Mutations in a helical minibinder against a Bartonella AntA/AntB antirepressor domain-containing protein

The surface covered by the binder was a mostly helical patch of a Bartonella AntA/AntB antirepressor domain-containing protein, formed by the C-terminal end of the sequence and a short stretch nearer the N-terminus. All structures and binding changes described here were predicted by computation, and none was observed experimentally.

Target sequence: MNTHDTNEENEQYLISEDEVEDKTGYVQMVNAHALHKRLQLQKDFDTWFNDHVEKLGLKEGVHFVFTKKEGKRKKVCTKSEIDPDDTESHHLKIYAAKEILEAEPHRNQVVILKQILRFG

Starting binder, 71 residues: SIIEKIIDSFYAILEFLLDQAEEVNKALEKTKDGKKRKILQNRKRILKNEFDRNMKTLMKLWPIKRAIDAQ

This is the structural model for those sequences.
């Protein structure tokens, strides 16, 4: 029996836009944990993310949201509602992901930025 | 080193795919015909799948390079 597991190939395994539900509908956003992983940084996610929030003046509800799982979807929530082990709990607006990438001196940075802009 | 050359080759592949995607985007801006647009959009989907596959492989190579560099 020849079984192909094509789910991974049909799902974009790179930094893809996630559909996030807020009170106004669905918004396409970038998973910040995925971005951090692709940058191959030694900093842990929380330190890295909070550093950018401070340095770039990022604001909840404007540049990023916290999310929780609700069935198969990601729904905007408050920080206190997130599961600390959830690697999909932080979502960035696309332009905020661009600003973070432009601040990161890493060989992957340019490739990731071009990916978001050209395939997004 | 050999691992560095392999990594460089993957970056070259990724840059090529990104360049091709940019050309498809430029063509889509100029194209109104629905059939031609569908062909271009399908080409972009194929390019994105190829990009994702090669990027996944590149991300697996970095831990190997770090391990070699630590020797």
């Amino acid at each position: 029996m020849n079984t192909h597991d094509t789910n991974e190939e049909n799902e974009q395994y790179l930094i893809s836009e996630d559909e996030v539900e807020d009170k106004t509908g669905y918004v396409q956003m970038v998973n910040a944990h995925a971005l951090h992983k692709r940058l191959q940084l030694q900093k842990d996610f929380d330190t890295w993310f909070n550093d950018h929030v401070e340095k770039l003046g990022l604001k909840e509800g404007v540049h990023f949201v916290f999310t929780k799982k609700e069935g198969k979807r990601k729904k905007v929530c408050t920080k206190s509602e997130i599961d600390p082990d959830d690697t999909e709990s932080h979502h960035l607006k696309i332009y905020a992901a661009k600003e973070i990438l432009e601040a990161e001196p890493h060989r992957n940075q340019v490739v990731i930025l071009k990916q978001i802009l050209r395939f997004g | 080193s050999i691992i560095e050359k392999i990594i460089d080759s993957f970056y070259a592949i990724l840059e090529f795919l990104l360049d091709q995607a940019e050309e498809v985007n430029k063509a889509l801006e100029k194209t109104k015909d629905g059939k031609k647009r569908k062909i271009l959009q399908n080409r972009k989907r194929i390019l994105k799948n190829e990009f994702d596959r090669n990027m996944k492989t590149l991300m697996k190579l970095w831990p190997i390079k770090r391990a070699i560099d630590a020797q």

Each trial mutated the parent, meaning the best design up to that point. The starting binder could not be placed reliably on the target.

Trial 1 introduced L14I and E15I and came out behind in the prediction. Both mutations put a β-branched residue, generally less suited to a helix, into the binder's first helix. Neither design had a dependable binding mode, so contacts could not explain the difference.

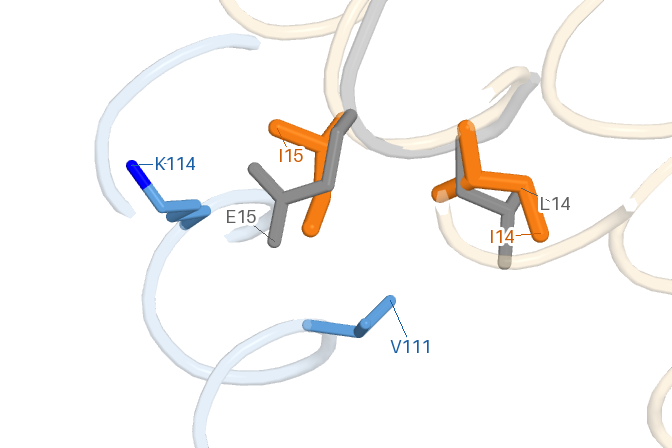
L14I and E15I with target Val111 and Lys114; in close-ups, old side chains are gray, new ones orange and target residues blue. In every panel, a dashed line is a polar contact in that particular model; some don't hold up in repeat predictions, and the text doesn't count them.

In trial 2, L47Y with M55P was computed to be unfavorable. The placement stayed uncertain, but proline lacks the amide hydrogen that a helix needs and may have disturbed the binder's second helix.

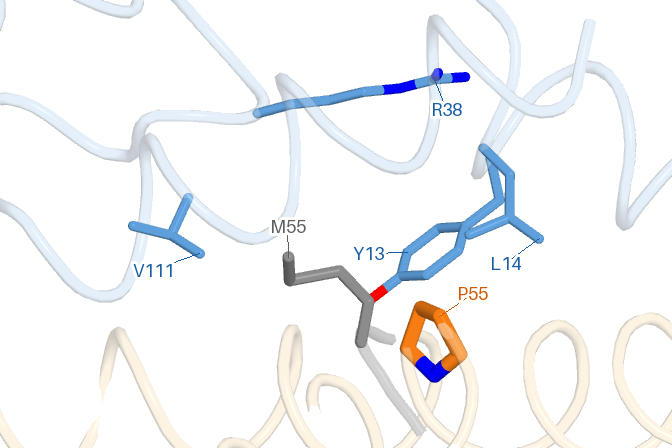
M55P with target Tyr13, Leu14, Arg38 and Val111.

Trial 3 combined L18F and K44F, which underperformed in silico. Each helix gained an aromatic ring and the second lost a positive charge, with no defined interface emerging.

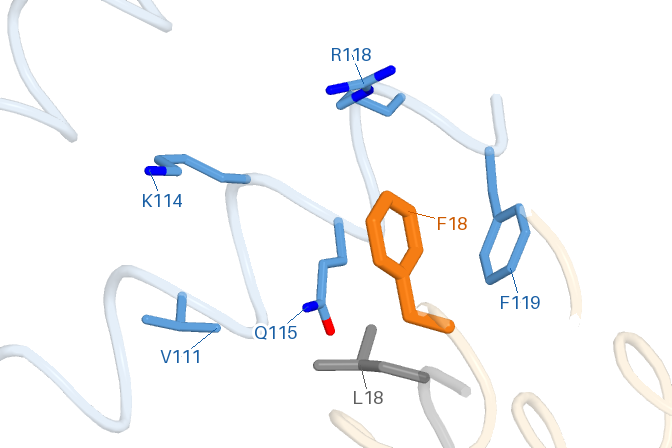
L18F with target Val111, Lys114, Gln115, Arg118 and Phe119.

D8G and Y11E, in trial 4, came out behind the parent in the prediction. There were no trustworthy contacts to compare, though a flexible glycine and the loss of a large ring could each have weakened the first helix or its packing.

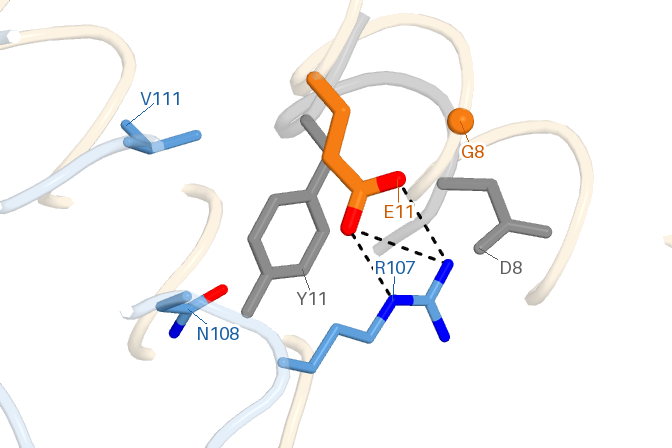
D8G and Y11E with target Arg107, Asn108 and Val111.

Trial 5 paired E22L with F51I and was computed to be unfavorable. Aliphatic side chains replaced an acid and an aromatic ring, and the binder's position remained unresolved.

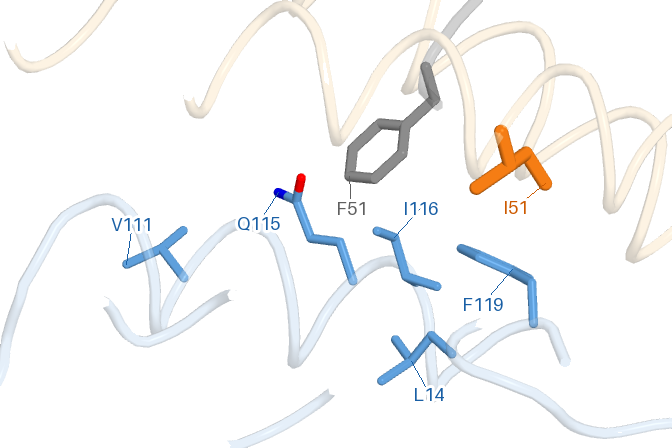
F51I with target Leu14, Val111, Gln115, Ile116 and Phe119.

With E22Y and D52Q, trial 6 came out about level in the prediction. Removing these two negative charges produced no credible binding mode, and the starting sequence remained the parent.

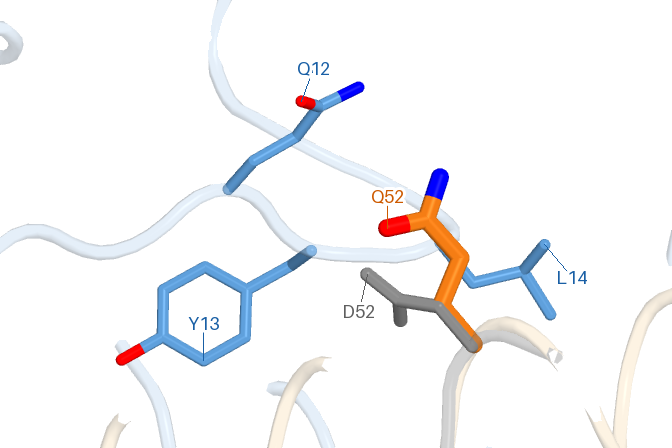
D52Q with target Gln12, Tyr13 and Leu14, the old binder superimposed on the new pose.

Trial 7, Y11G with L18F, underperformed in silico. The first helix lost one ring and gained another, again without interpretable contacts.

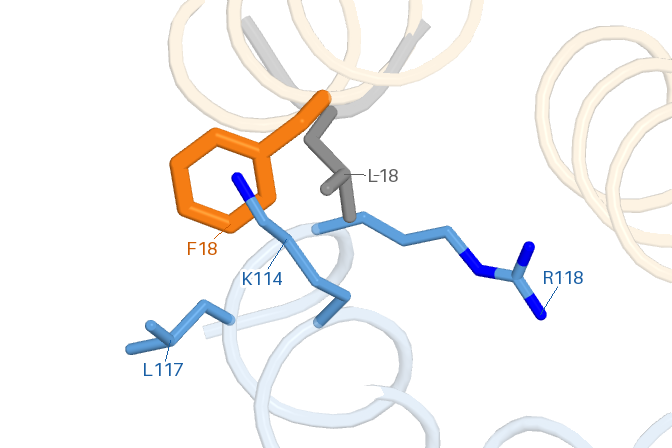
L18F with target Lys114, Leu117 and Arg118, the old binder superimposed on the new pose.

F51Y and R66T, in trial 8, came out ahead in the prediction, and the binder now had a well-defined position. In its second helix, Tyr51 lay against target Gln115 and Phe119 and formed hydrogen bonds to Gln115 and the backbone of target Val111. Thr66 had no persistent contact with the target. Tyrosine keeps the ring of phenylalanine and adds a hydroxyl, which plausibly anchored the binder at this partly polar site, although the two mutations were not separated. Both were carried forward.

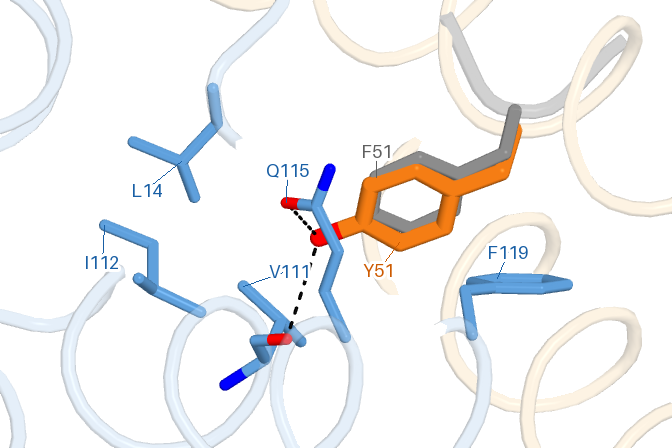
F51Y with target Leu14, Val111, Ile112, Gln115 and Phe119.

Trial 9 introduced Y11V and E22F and was computed to be strongly unfavorable. In the parent's first helix, Tyr11 rested against target Arg107, Asn108 and Val111 and hydrogen-bonded to Asn108, while Glu22 formed a salt bridge with target Arg118. The variant had no reliable placement. Valine lacks the reach and hydroxyl of tyrosine, and phenylalanine cannot form a salt bridge, so either mutation could have contributed.

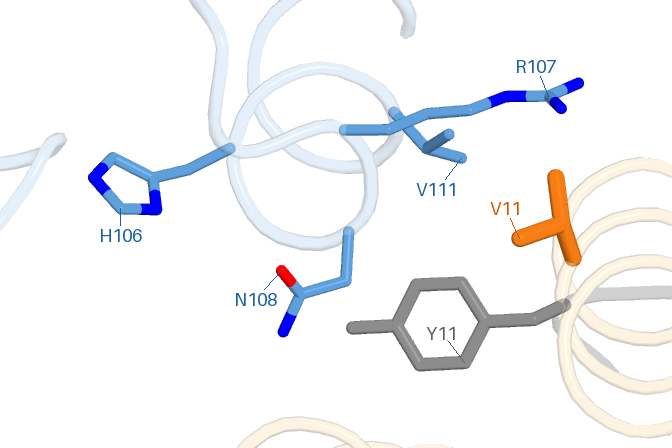
Y11V with target His106, Arg107, Asn108 and Val111.

In trial 10, Y51F with W62K came out far behind in the prediction, and the defined interface disappeared. The reversion removed the hydroxyl from binder Tyr51, the partner of target Val111 and Gln115. Binder Trp62 had lain against target Gln40 and Arg107, and lysine there may have been repelled by the arginine. The result fitted a role for the hydroxyl without proving one.

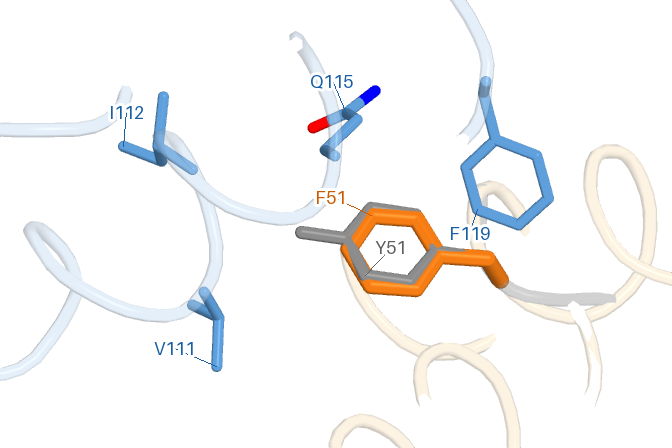
Y51F with target Val111, Ile112, Gln115 and Phe119, the variant superimposed on the parent's pose.

Trial 11 combined K60Y and W62N, which outperformed the parent by a wide margin in silico. Binder position 60 had no lasting target contact with either side chain. At position 62, the tryptophan's packing against target Gln40 and Arg107 gave way to a hydrogen bond from asparagine to Gln40. Binder Met59 gained contact with target Lys37 and a hydrogen bond from its own backbone to Gln40, and binder Met55 met target Ile112, while binder Tyr11 lost contact with target Val111. A small neutral amide may have let the second helix settle closer to the target, though an indirect effect of Tyr60 could not be excluded. This design became the parent.

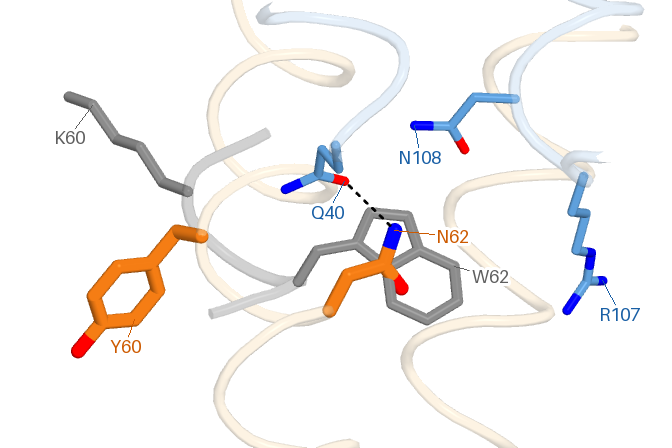
K60Y and W62N with target Gln40, Arg107 and Asn108.

A21I, alone in trial 12, was computed to be favorable and was retained. Ala21, in the binder's first helix, had touched only target Phe119, whereas isoleucine also reached target Arg118. The larger hydrophobic side chain probably filled the space beside the ring and the arginine's aliphatic stem. Binder Glu15 gained contacts with target Val111 and Lys114, and binder Lys44 gained a hydrogen bond to the Arg118 backbone. The predicted improvement came despite the loss of the Glu22 salt bridge and of the contacts that binder Leu18 and Leu47 had made with Phe119.

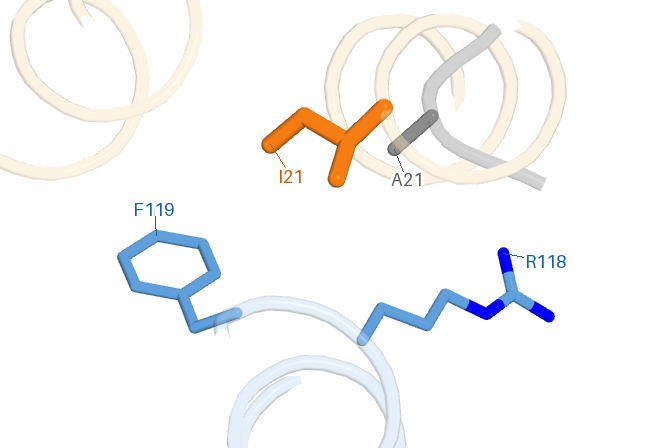
A21I with target Arg118 and Phe119.

Trial 13, K44W with Y51K, underperformed severely in silico. Binder Lys44 had hydrogen-bonded to the backbones of target Arg118 and Gly120 and lain against Phe119, which binder Tyr51 also touched. The variant could not be positioned with confidence. Tryptophan lacks the flexible ammonium group suited to those backbone oxygens, and lysine at 51 lacks both ring and hydroxyl, so either loss may have mattered.

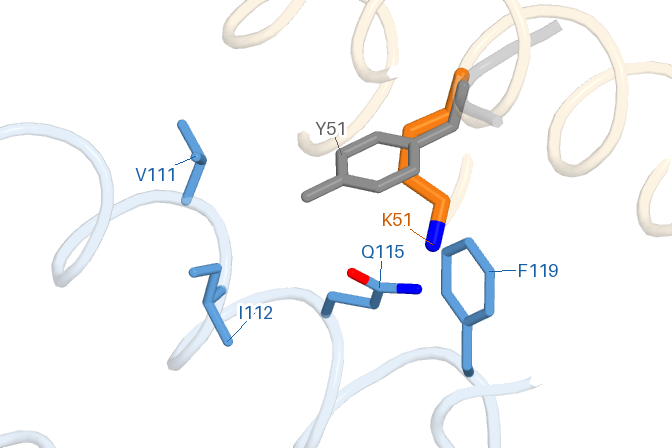
Y51K with target Val111, Ile112, Gln115 and Phe119, the variant superimposed on the parent's pose.

In trial 14, L14P came out far behind in the prediction. Binder Leu14 had made a hydrophobic contact with target Val111, and no dependable interface survived its replacement. Proline probably both removed this contact and distorted the first helix, which carried several other interface residues.

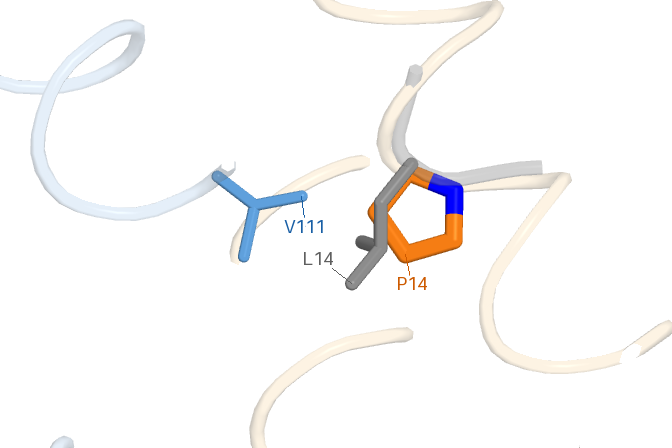
L14P with target Val111, the variant superimposed on the parent's pose.

L18A and K48R, in trial 15, were computed to be highly unfavorable. Binder Leu18 had nestled among target Val111, Lys114 and Gln115, with its backbone hydrogen-bonded to Arg118. Binder Lys48 had lain along target Phe119 and hydrogen-bonded to its backbone. The variant's placement was uncertain. Alanine may have left a cavity, and arginine, although still positive, may have fitted less well than lysine.

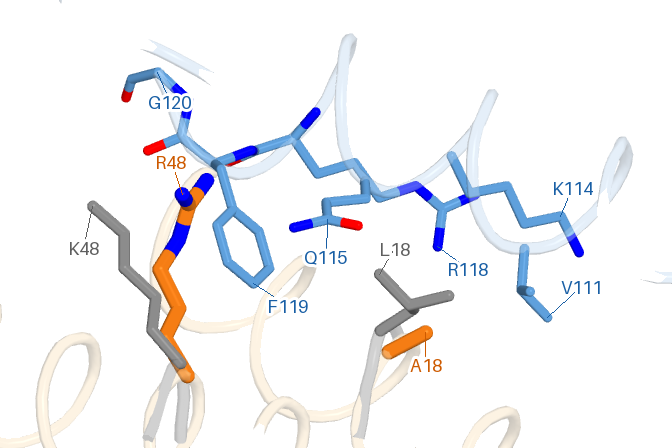
L18A and K48R with target Val111, Lys114, Gln115, Arg118, Phe119 and Gly120, the variant superimposed on the parent's pose.

Trial 16 made the single mutation L18K and greatly underperformed in silico, leaving no defined binding mode. Lysine put a positive charge where leucine had contacted target Val111, Lys114 and Gln115, close to Arg118. Together with the alanine and phenylalanine variants, each of which carried a second mutation, this suggested that the site preferred a medium-sized aliphatic side chain.

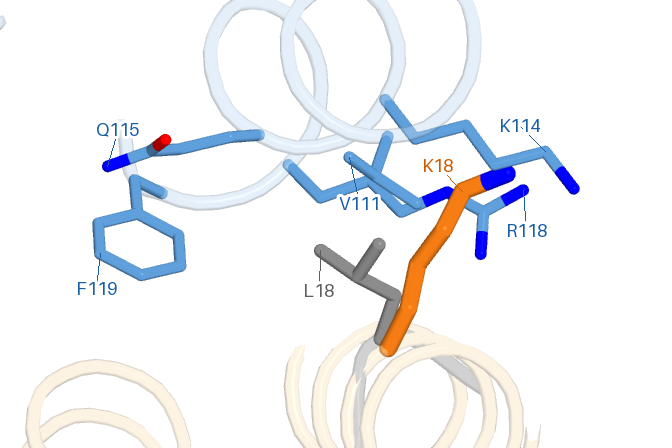
L18K with target Val111, Lys114, Gln115, Arg118 and Phe119, the variant superimposed on the parent's pose.

The best design overall was that of trial 12, carrying A21I, F51Y, K60Y, W62N and R66T. It came out far ahead of the starting binder in the prediction and had a confidently modelled interface.

Final binder: SIIEKIIDSFYAILEFLLDQIEEVNKALEKTKDGKKRKILQNRKRILKNEYDRNMKTLMYLNPIKTAIDAQ

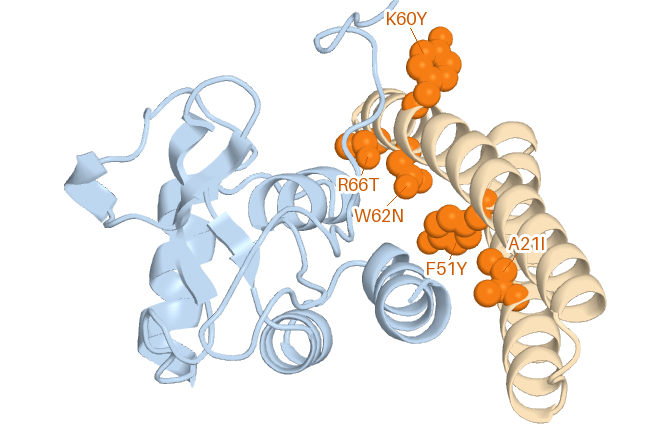
The final complex, with the target pale blue, the binder pale orange and side chains that differ from the start as orange spheres.

The predictions favored a binder that covered target Val111 and Phe119 with nonpolar surface, using aliphatic side chains at binder positions 14, 18 and 21 and a tyrosine at 51 that also hydrogen-bonded to the target's helix. Around this center, binder Asp8, Glu15 and Asp19 formed modelled salt bridges with target Arg107, Lys114 and Arg118, respectively, and binder Tyr11 hydrogen-bonded to target Asn108. Binder Asn25, Lys44 and Lys48 supplied hydrogen bonds to the backbone at the target's C-terminus, while binder Met59 and a small neutral amide at 62 engaged target Gln40. Many of these assignments rested on contacts or paired mutations alone. The predictions most clearly disfavored proline at binder position 14 and a positive charge at 18. With less certainty, they argued against shrinking Tyr11 or Leu18, replacing Tyr51, Lys44 or Lys48, or placing lysine at 62.